The target was a bacterial AraC family transcriptional regulator.

Target sequence: MARRRSSLGFLGMFGRSGDLRQLDTALRGVDLHPALVPEGAKLTIVNLMKDHWSDEPPPQAYPPVALLLGYCIAGPEAFELSNGREHTLDAERRIEAALEAGDSFDAQIILMTLHARLISAEVLERYGLSTD

Starting nanobody, numbered sequentially along the chain: EVQLVESGGGLVQAGGSLRLFCAASGFTVEDYITAWLRQAPGKRREWVALIIIGGFIVYAKSVKDRFTISRDNAKNTVSLQMNSLKPEDTAIYFCAKLSIEKYYLQISWGQGTQVTVSS

A model of the two together, with the target as the first chain:
């Protein structure tokens, strides 16, 4: 069994959800302009959050997601300039842990950035080694 | 439809080598992120190695320089060459495919193959 169907159903078709607005707000909070994340990727992130938390993820779930996205997309140097050393170390510890727990929520967020080709070259180099 | 079948596991002495194979059907390995994970008793499934779309390869620190992931697009297989094996490498090894379908991340797993490294 490999496939989970997203409900791009009637509720999602009627407008931009509060989940997407909360994600955008959290992305701005880590100084990542929300337009840098394609809408399809945001929908995938929200669906991962719903699978992990509930159909209505709590507001406090969004900043940690945005922190990880911001680090992966902007890269460590740009991220540190905007967010400081403690948040950068936190993102790096979470990435290390996600490599050791590949079914974790953080691992799935990272894998989404890899699939969507949003991840920065600096993060790839730090945690990945080569193009085949 | 989608199937992943691991093989090549077994019992090996520390310092030895094994090569694992993952035969994929229902998808083309080249078009997706494919990976090897492992699960030791009492632990969560951890990433071992993965090939990202575009060919980037990532290894867990614990296996870097000892393990090599590769794929054979003609045979539609993913392989894991494991050298310098240690008892802590003992685990069930799983092959996985990652995809995003209609804004859902999907991870498909095989049944796994047991690797046991004796000291």
């Amino acid at each position: 069994m490999a496939r989970r169907r997203s409900s791009l159903g009637f509720l999602g078709m009627f407008g931009r959800s509060g989940d997407l607005r909360q994600l955008d707000t959290a992305l701005r909070g880590v100084d990542l302009h929300p337009a840098l994340v394609p809408e399809g990727a945001k929908l995938t992130i929200v669906n991962l959050m719903k699978d992990h938390w509930s159909d209505e993820p709590p507001p406090q779930a969004y900043p940690p997601v945005a922190l990880l996205l911001g680090y992966c997309i902007a890269g460590p140097e740009a991220f540190e300039l905007s967010n400081g050393r403690e948040h950068t170390l936190d993102a790096e510890r979470r990435i290390e842990a996600a490599l050791e727990a590949g079914d974790s929520f953080d691992a799935q967020i990272i894998l989404m950035t890899l699939h969507a080709r949003l991840i920065s070259a600096e993060v790839l180099e730090r945690y990945g080694l080569s193009t085949d | 439809e989608v199937q992943l079948v691991e093989s090549g596991g077994g019992l090996v002495q520390a310092g030895g080598s094994l090569r694992l194979f993952c035969a994929a059907s229902g998808f083309t390995v080249e078009d997706y992120i494919t990976a090897w994970l492992r699960q030791a008793p009492g632990k969560r499934r951890e990433w071992v190695a993965l090939i990202i779309i575009g060919g980037f390869i990532v290894y867990a620190k614990s296996v870097k320089d000892r393990f090599t992931i590769s794929r054979d697009n003609a045979k539609n297989t993913v392989s894991l060459q494991m050298n310098s094996l240690k008892p802590e490498d003992t685990a069930i090894y799983f092959c996985a495919k990652l995809s995003i379908e209609k804004y859902y991340l999907q991870i498909s797993w095989g049944q796994g193959t047991q690797v046991t490294v004796s000291s």

All structures and binding outcomes here were estimated by computation, and none was measured.

## Variant 1

We begin in the binder's CDR2, with Gly55 to Tyr and Val58 to His. Gly55 shared a backbone hydrogen bond with target Asp132, and Val58 grazed target Leu99. After these substitutions, predicted affinity fell. No reliable pose emerged to explain why, and the starting nanobody remained the parent sequence.

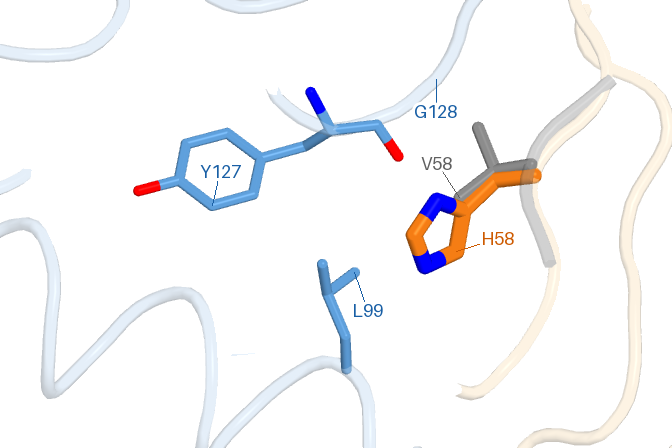
Val58 to His near target Leu99, Tyr127 and Gly128, with the old side chain gray, the new orange and target residues blue. Throughout, dashed lines are the polar contacts of just the one model drawn; a bond that most other predictions lack is treated as absent in the text.

## Variant 2

Next, in CDR3, came Tyr103 to Gly and Tyr104 to Thr. Tyr103 lay against target Leu8, Gly40 and Leu43, and Tyr104 against target Arg4, Arg5, Ser6 and Asn47. Introduced together, they compromised modelled affinity and were dropped. The binder could not be placed confidently, perhaps because two large contact surfaces had gone.

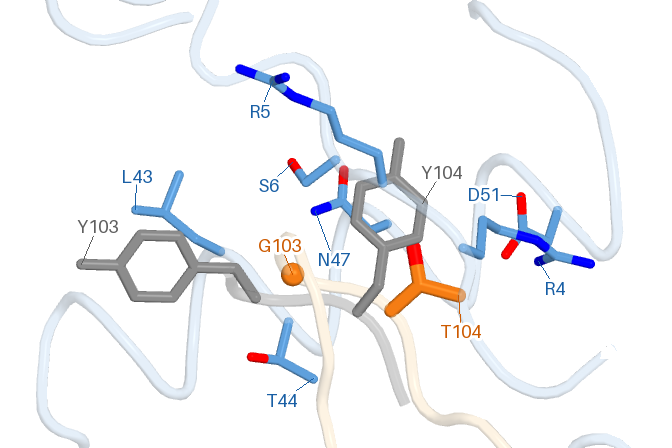
Tyr103 to Gly and Tyr104 to Thr, overlaid on the earlier pose near target Arg4, Leu43 and Asn47.

## Variant 3

Tyr104 to Gln came with Leu105 to Ser, replacing that same tyrosine and a leucine resting on target Leu48 and Gln108. The prediction: weaker binding, so neither was kept. The pose was uncertain, though stripping away nonpolar surface is a plausible cause.

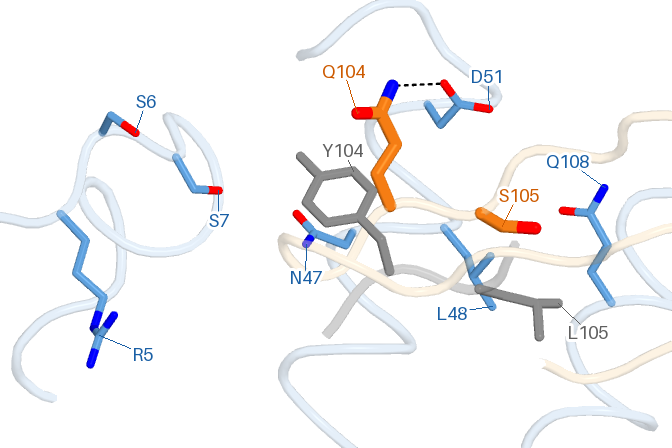
Tyr104 to Gln and Leu105 to Ser near target Asn47, Leu48 and Gln108.

## Variant 4

Tyr104 to Asn was paired with Ile107 to Arg. Unlike the tyrosine, Ile107 had no consistent target contact. The binder showed a predicted loss in affinity, and the parent sequence stood. Again there was no dependable pose. Smaller, neutral residues at 104 may have been poor replacements, but none was tested alone.

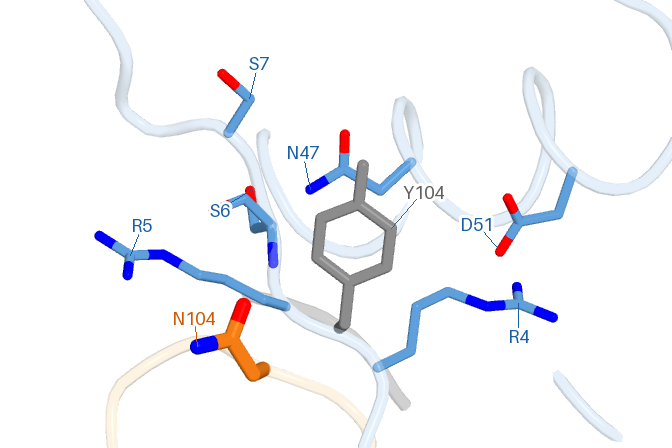
Tyr104 to Asn, overlaid on the earlier pose near target Arg4, Asn47 and Asp51.

## Variant 5

Now consider Ile33 to Thr in CDR1, with Phe56 to Leu in CDR2. Ile33 touched target His115, while Phe56 leaned on target Leu124 and Thr131. Together they improved computed affinity, giving a new parent sequence. Thr33 hydrogen-bonded to His115, and Leu56 retained the Thr131 contact. Offering the histidine a polar partner may have helped, although either substitution could have been responsible.

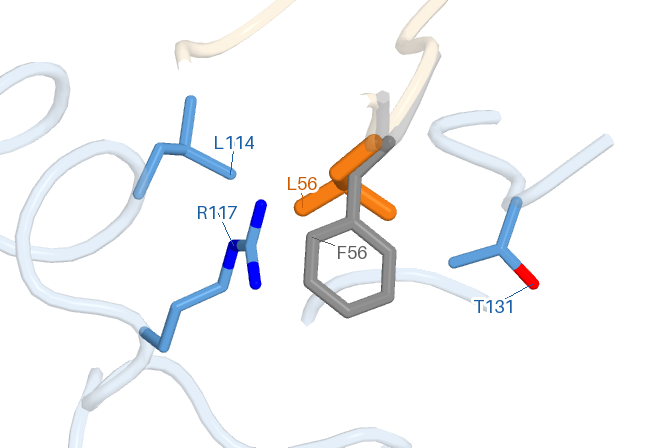
Phe56 to Leu near target Leu114, Arg117 and Thr131, with the old binder overlaid on the new pose.

## Variant 6

Leu56 to Val and Tyr59 to Arg followed. Leu56 touched target Thr131, and Tyr59 skimmed target residues 128 to 130. The predicted verdict: about the same affinity, so the parent sequence stayed. Both replacements kept those contacts, suggesting some tolerance here. Elsewhere, binder Leu98 reached target His115, while binder Trp47 lost a hydrogen bond to target Gly102.

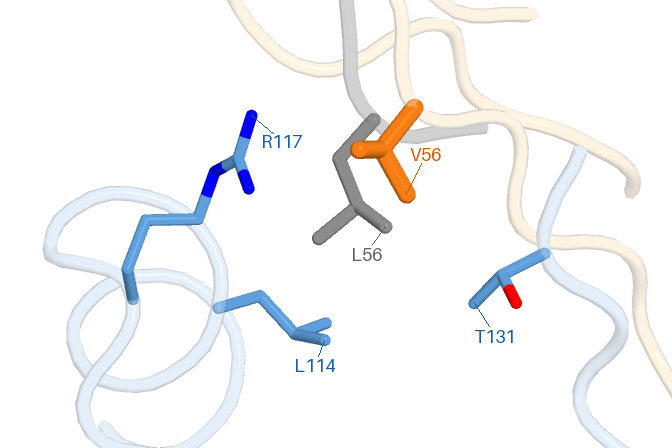
Leu56 to Val near target Leu114, Arg117 and Thr131.

## Variant 7

Back in CDR3, we had Leu98 to Ile and Lys102 to Asn. Leu98 sat against target Leu111, and Lys102 brushed target Asn47. After the change, predicted affinity rose, and both were carried forward. Their contacts were unchanged and do not explain the gain. Removing a positive charge might have helped, since Lys102 lay near target Arg3 in the starting model.

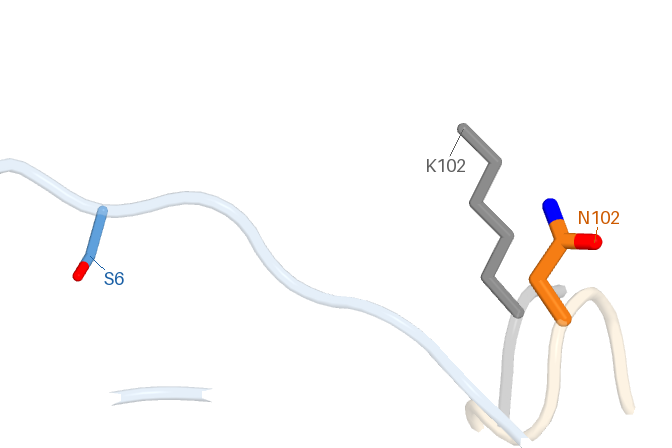
Lys102 to Asn near target Ser6.

## Variant 8

Val58 to Met and Tyr59 to Gly altered two residues with only glancing contacts, around target Leu114 and Tyr127 respectively. The pair lowered modelled affinity and was set aside. Met58 actually packed more closely against target Leu114 and Leu124, so the contacts offer little explanation. Possibly glycine loosened the binder's backbone.

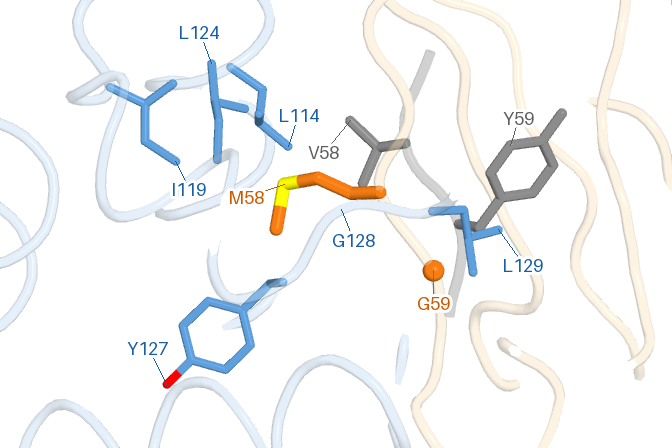
Val58 to Met and Tyr59 to Gly near target Leu114, Leu124 and Tyr127.

## Variant 9

Then came Ile57 to His and Ile107 to Met. Ile57 grazed target Ser130 and Thr131, and Ile107 just reached target Leu111. The computed call: no real difference, and neither was retained. His57 made a backbone hydrogen bond with Ser130 and a further hydrogen bond to target Asp132, while binder Leu105 lost target Gln108. The new bonds may merely have replaced bonds to water.

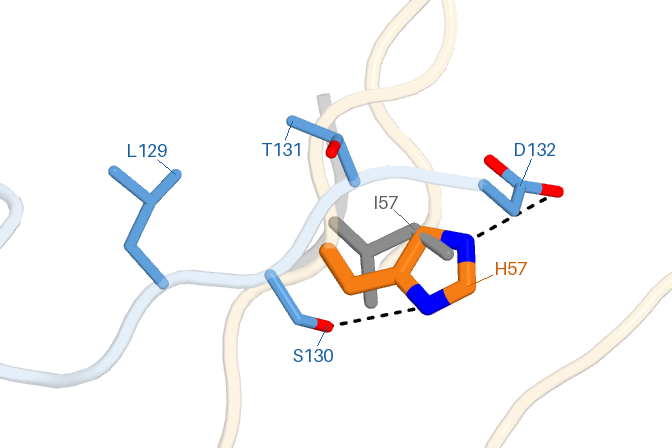
Ile57 to His near target Ser130, Thr131 and Asp132.

## Variant 10

Gly55 to Leu was combined with a reversion, Ile98 to Leu. Gly55 lightly touched target Arg117, and Ile98 met target Leu111. The binder lost predicted affinity relative to the parent sequence, which stayed. Both contacts persisted, but binder Leu105 no longer packed against Leu111. Either glycine's backbone freedom or isoleucine's shape could have mattered.

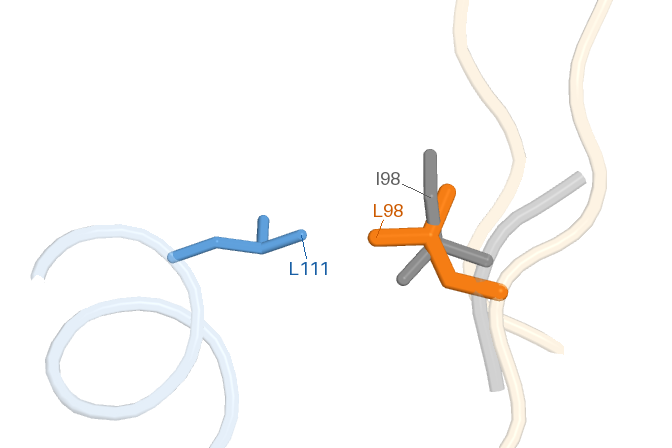
Ile98 to Leu beside target Leu111.

## Variant 11

Take Tyr104 to Arg with Leu105 to Met. By now Tyr104 rested on target Asn47, and Leu105 on target Leu48, Gln108 and Leu111. Introduced into the binder, these improved predicted affinity and joined the parent sequence.

Arg104 kept Asn47 and added a salt bridge to target Asp51, while Met105 lay across target Gln108, Leu111 and Met112. In the framework, Leu37 gained packing on target Gly102, and Trp47 a backbone hydrogen bond with target Leu99. A complementary charge beside a flexible nonpolar chain probably suited these helices, though we cannot separate their contributions.

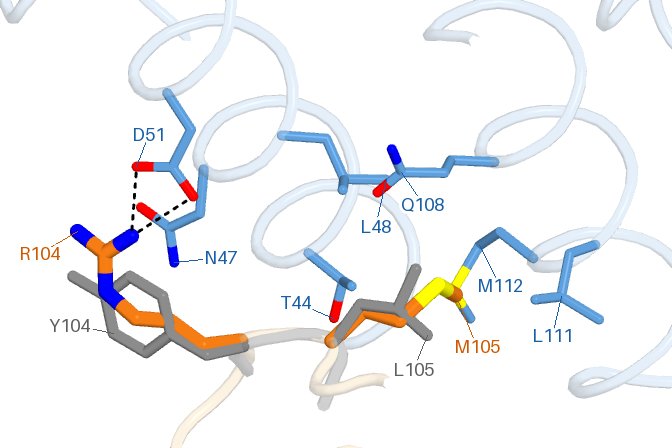
Tyr104 to Arg and Leu105 to Met near target Asn47, Asp51, Leu111 and Met112.

## Variant 12

Val58 to Ile came with Tyr103 to Asn. Val58 skirted several target residues, including Leu114, while Tyr103 covered target Gly40 and Leu43 and bonded to target Asn47 through its backbone. The prediction: worse binding, so both were discarded. Ile58 packed against Leu114, and Asn103 kept Leu43 and the backbone bond but lost Gly40. The ring's reach may have mattered.

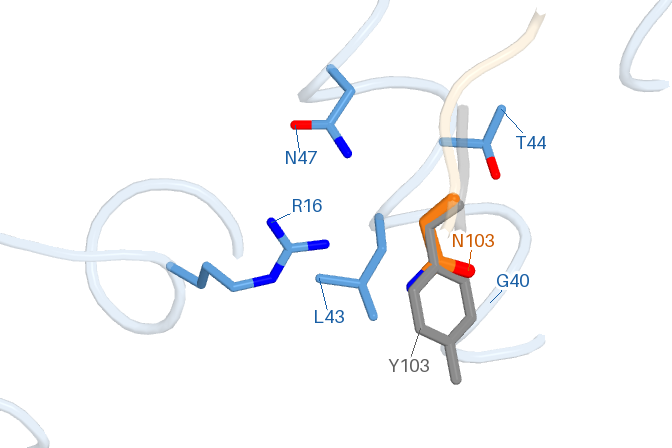
Tyr103 to Asn near target Gly40, Leu43 and Asn47.

## Variant 13

Thr33 to Leu and Tyr103 to Gln replaced the hydrogen-bond partner of target His115 and the ring over target Gly40 and Leu43. Afterwards, the binder showed a large loss in predicted affinity, and the parent sequence stood. Leu33 touched target Leu111 instead, Gln103 missed Gly40, and binder Leu56 lost target Arg117. Giving up both the hydrogen bond and the ring could explain the size of the drop.

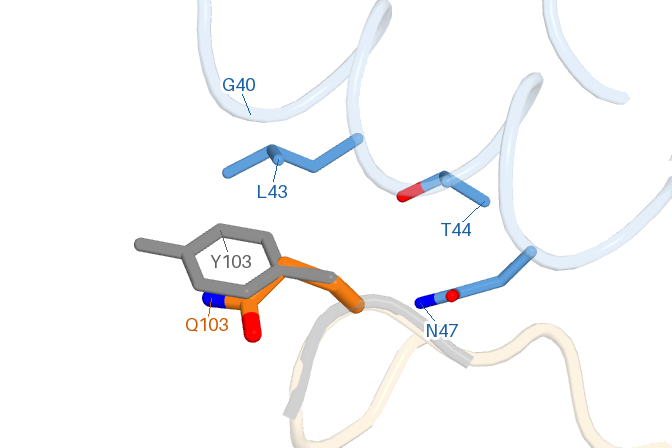
Tyr103 to Gln near target Gly40, Leu43 and Asn47.

## Variant 14

Ile57 to His returned, this time with Ile100 to Glu. Ile57 contacted target Thr131, and Ile100 nestled among target Thr44, Met112 and His115. The combination compromised computed affinity and was dropped. His57 hydrogen-bonded to target Asp132 and Glu100 to Thr44, but the isoleucine's packing vanished and some framework contacts were lost. Placing a charge in that partly nonpolar site was probably costly.

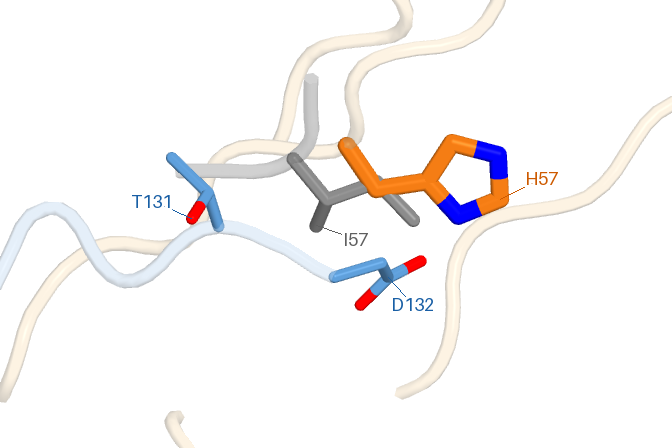
Ile57 to His near target Thr131 and Asp132.

## Variant 15

Next were Thr33 to Ser and Met105 to Thr. Thr33 bonded to target His115, and Met105 spanned target Gln108, Leu111 and Met112. The predicted call: far weaker binding, and neither was kept. Ser33 preserved the hydrogen bond, but Thr105 only grazed target Thr44. The pose shifted, and framework residues Leu37, Glu46 and Trp47 each lost a contact. That points toward the shorter side chain at 105, without isolating it.

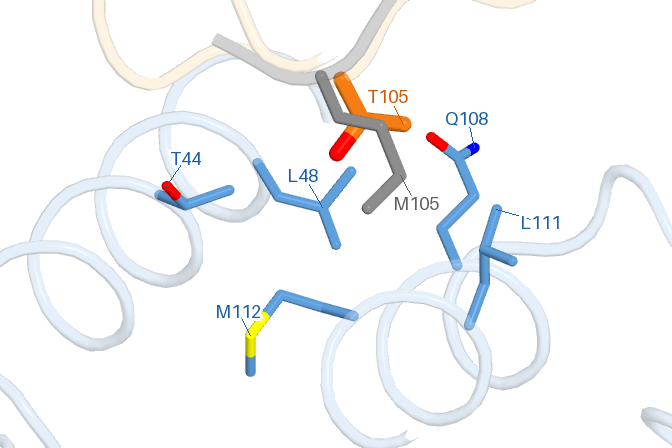
Met105 to Thr near target Thr44, Gln108, Leu111 and Met112.

## Variant 16

Ile57 to Leu and Ile100 to Val revisited the isoleucines touching target Thr131 and target Thr44, Met112 and His115, respectively. Predicted affinity was roughly level with the parent sequence, which was retained. Leu57 touched target Asp132 and made a backbone hydrogen bond with target Ser130, while Val100 kept only His115. Both positions apparently tolerated similar nonpolar residues.

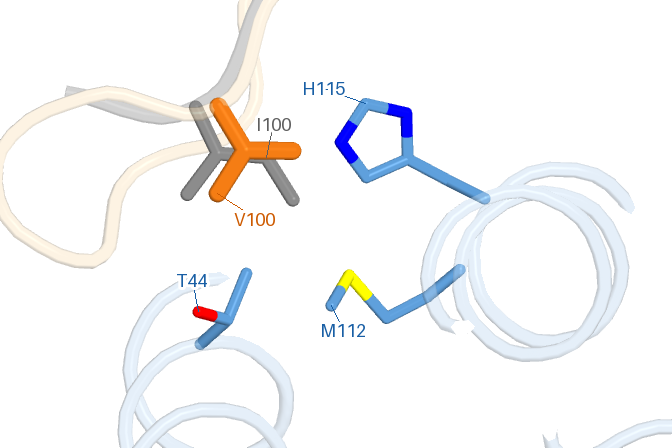
Ile100 to Val near target Thr44, Met112 and His115.

## Variant 17

Gly54 to Trp accompanied Met105 to Gln. Gly54 brushed target Arg117, and Met105 lay along target Gln108, Leu111 and Met112. Together they reduced modelled affinity and were not adopted. Trp54 packed against Arg117 and hydrogen-bonded to the backbone of target Leu114. Gln105 kept Leu111 and bonded to the Gln108 backbone, but neither it nor binder Ile100 packed against Met112. The new bonds may not have repaid that lost packing.

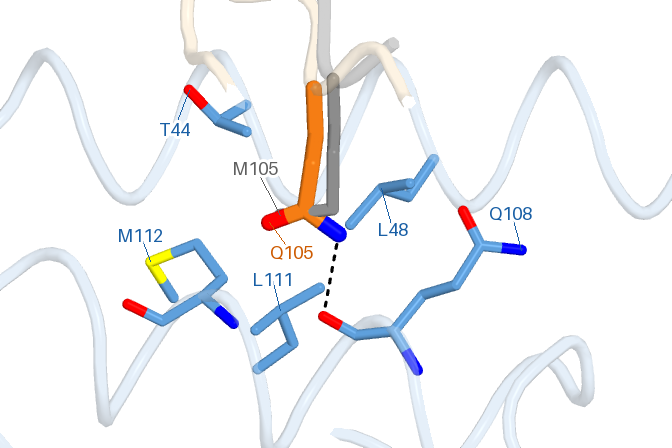
Met105 to Gln near target Gln108, Leu111 and Met112.

## What the predictions favored

Variant 11 ranked best overall, carrying Ile33 to Thr, Phe56 to Leu, Leu98 to Ile, Lys102 to Asn, Tyr104 to Arg and Leu105 to Met. It was predicted to bind far better than the start, with moderate confidence in its interface.

Its sequence: EVQLVESGGGLVQAGGSLRLFCAASGFTVEDYTTAWLRQAPGKRREWVALIIIGGLIVYAKSVKDRFTISRDNAKNTVSLQMNSLKPEDTAIYFCAKISIENYRMQISWGQGTQVTVSS

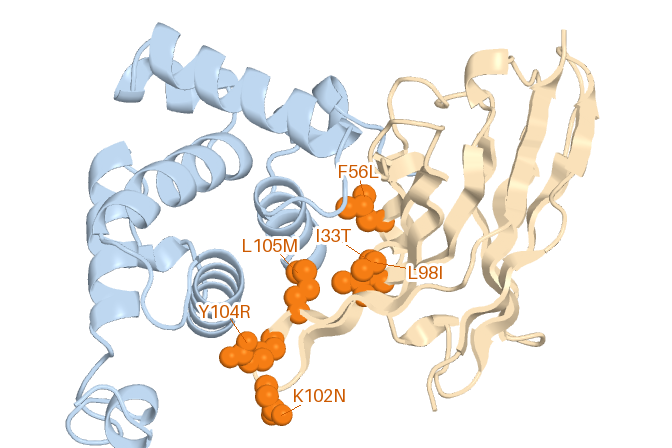
The final complex, with the target pale blue, the binder pale orange and side chains differing from the start as orange spheres.

So what did this target want? In the models, the binder's framework carried much of the interface. Trp47 lay on a nonpolar patch including target Leu99, Leu111 and Leu114, Arg44 paired with target Asp103, and Arg45 made a backbone bond with target Gly102. None of the three was varied.

In the binder's loops, the predictions favored a small hydrogen-bonding residue at 33 facing target His115, tyrosine at 103 over target Gly40 and Leu43, and arginine at 104 beside target Asp51. Around target Leu111 and Met112, they favored branched nonpolar residues at binder positions 98 and 100 and a long nonpolar one at 105.

They disfavored variants with polar residues at 105, glutamate at 100, no ring at 103, or bulk in place of Gly54 or Gly55. Because substitutions always came in pairs, each preference is an inference, but extra hydrogen bonds did not rescue predicted affinity when the central nonpolar packing was lost.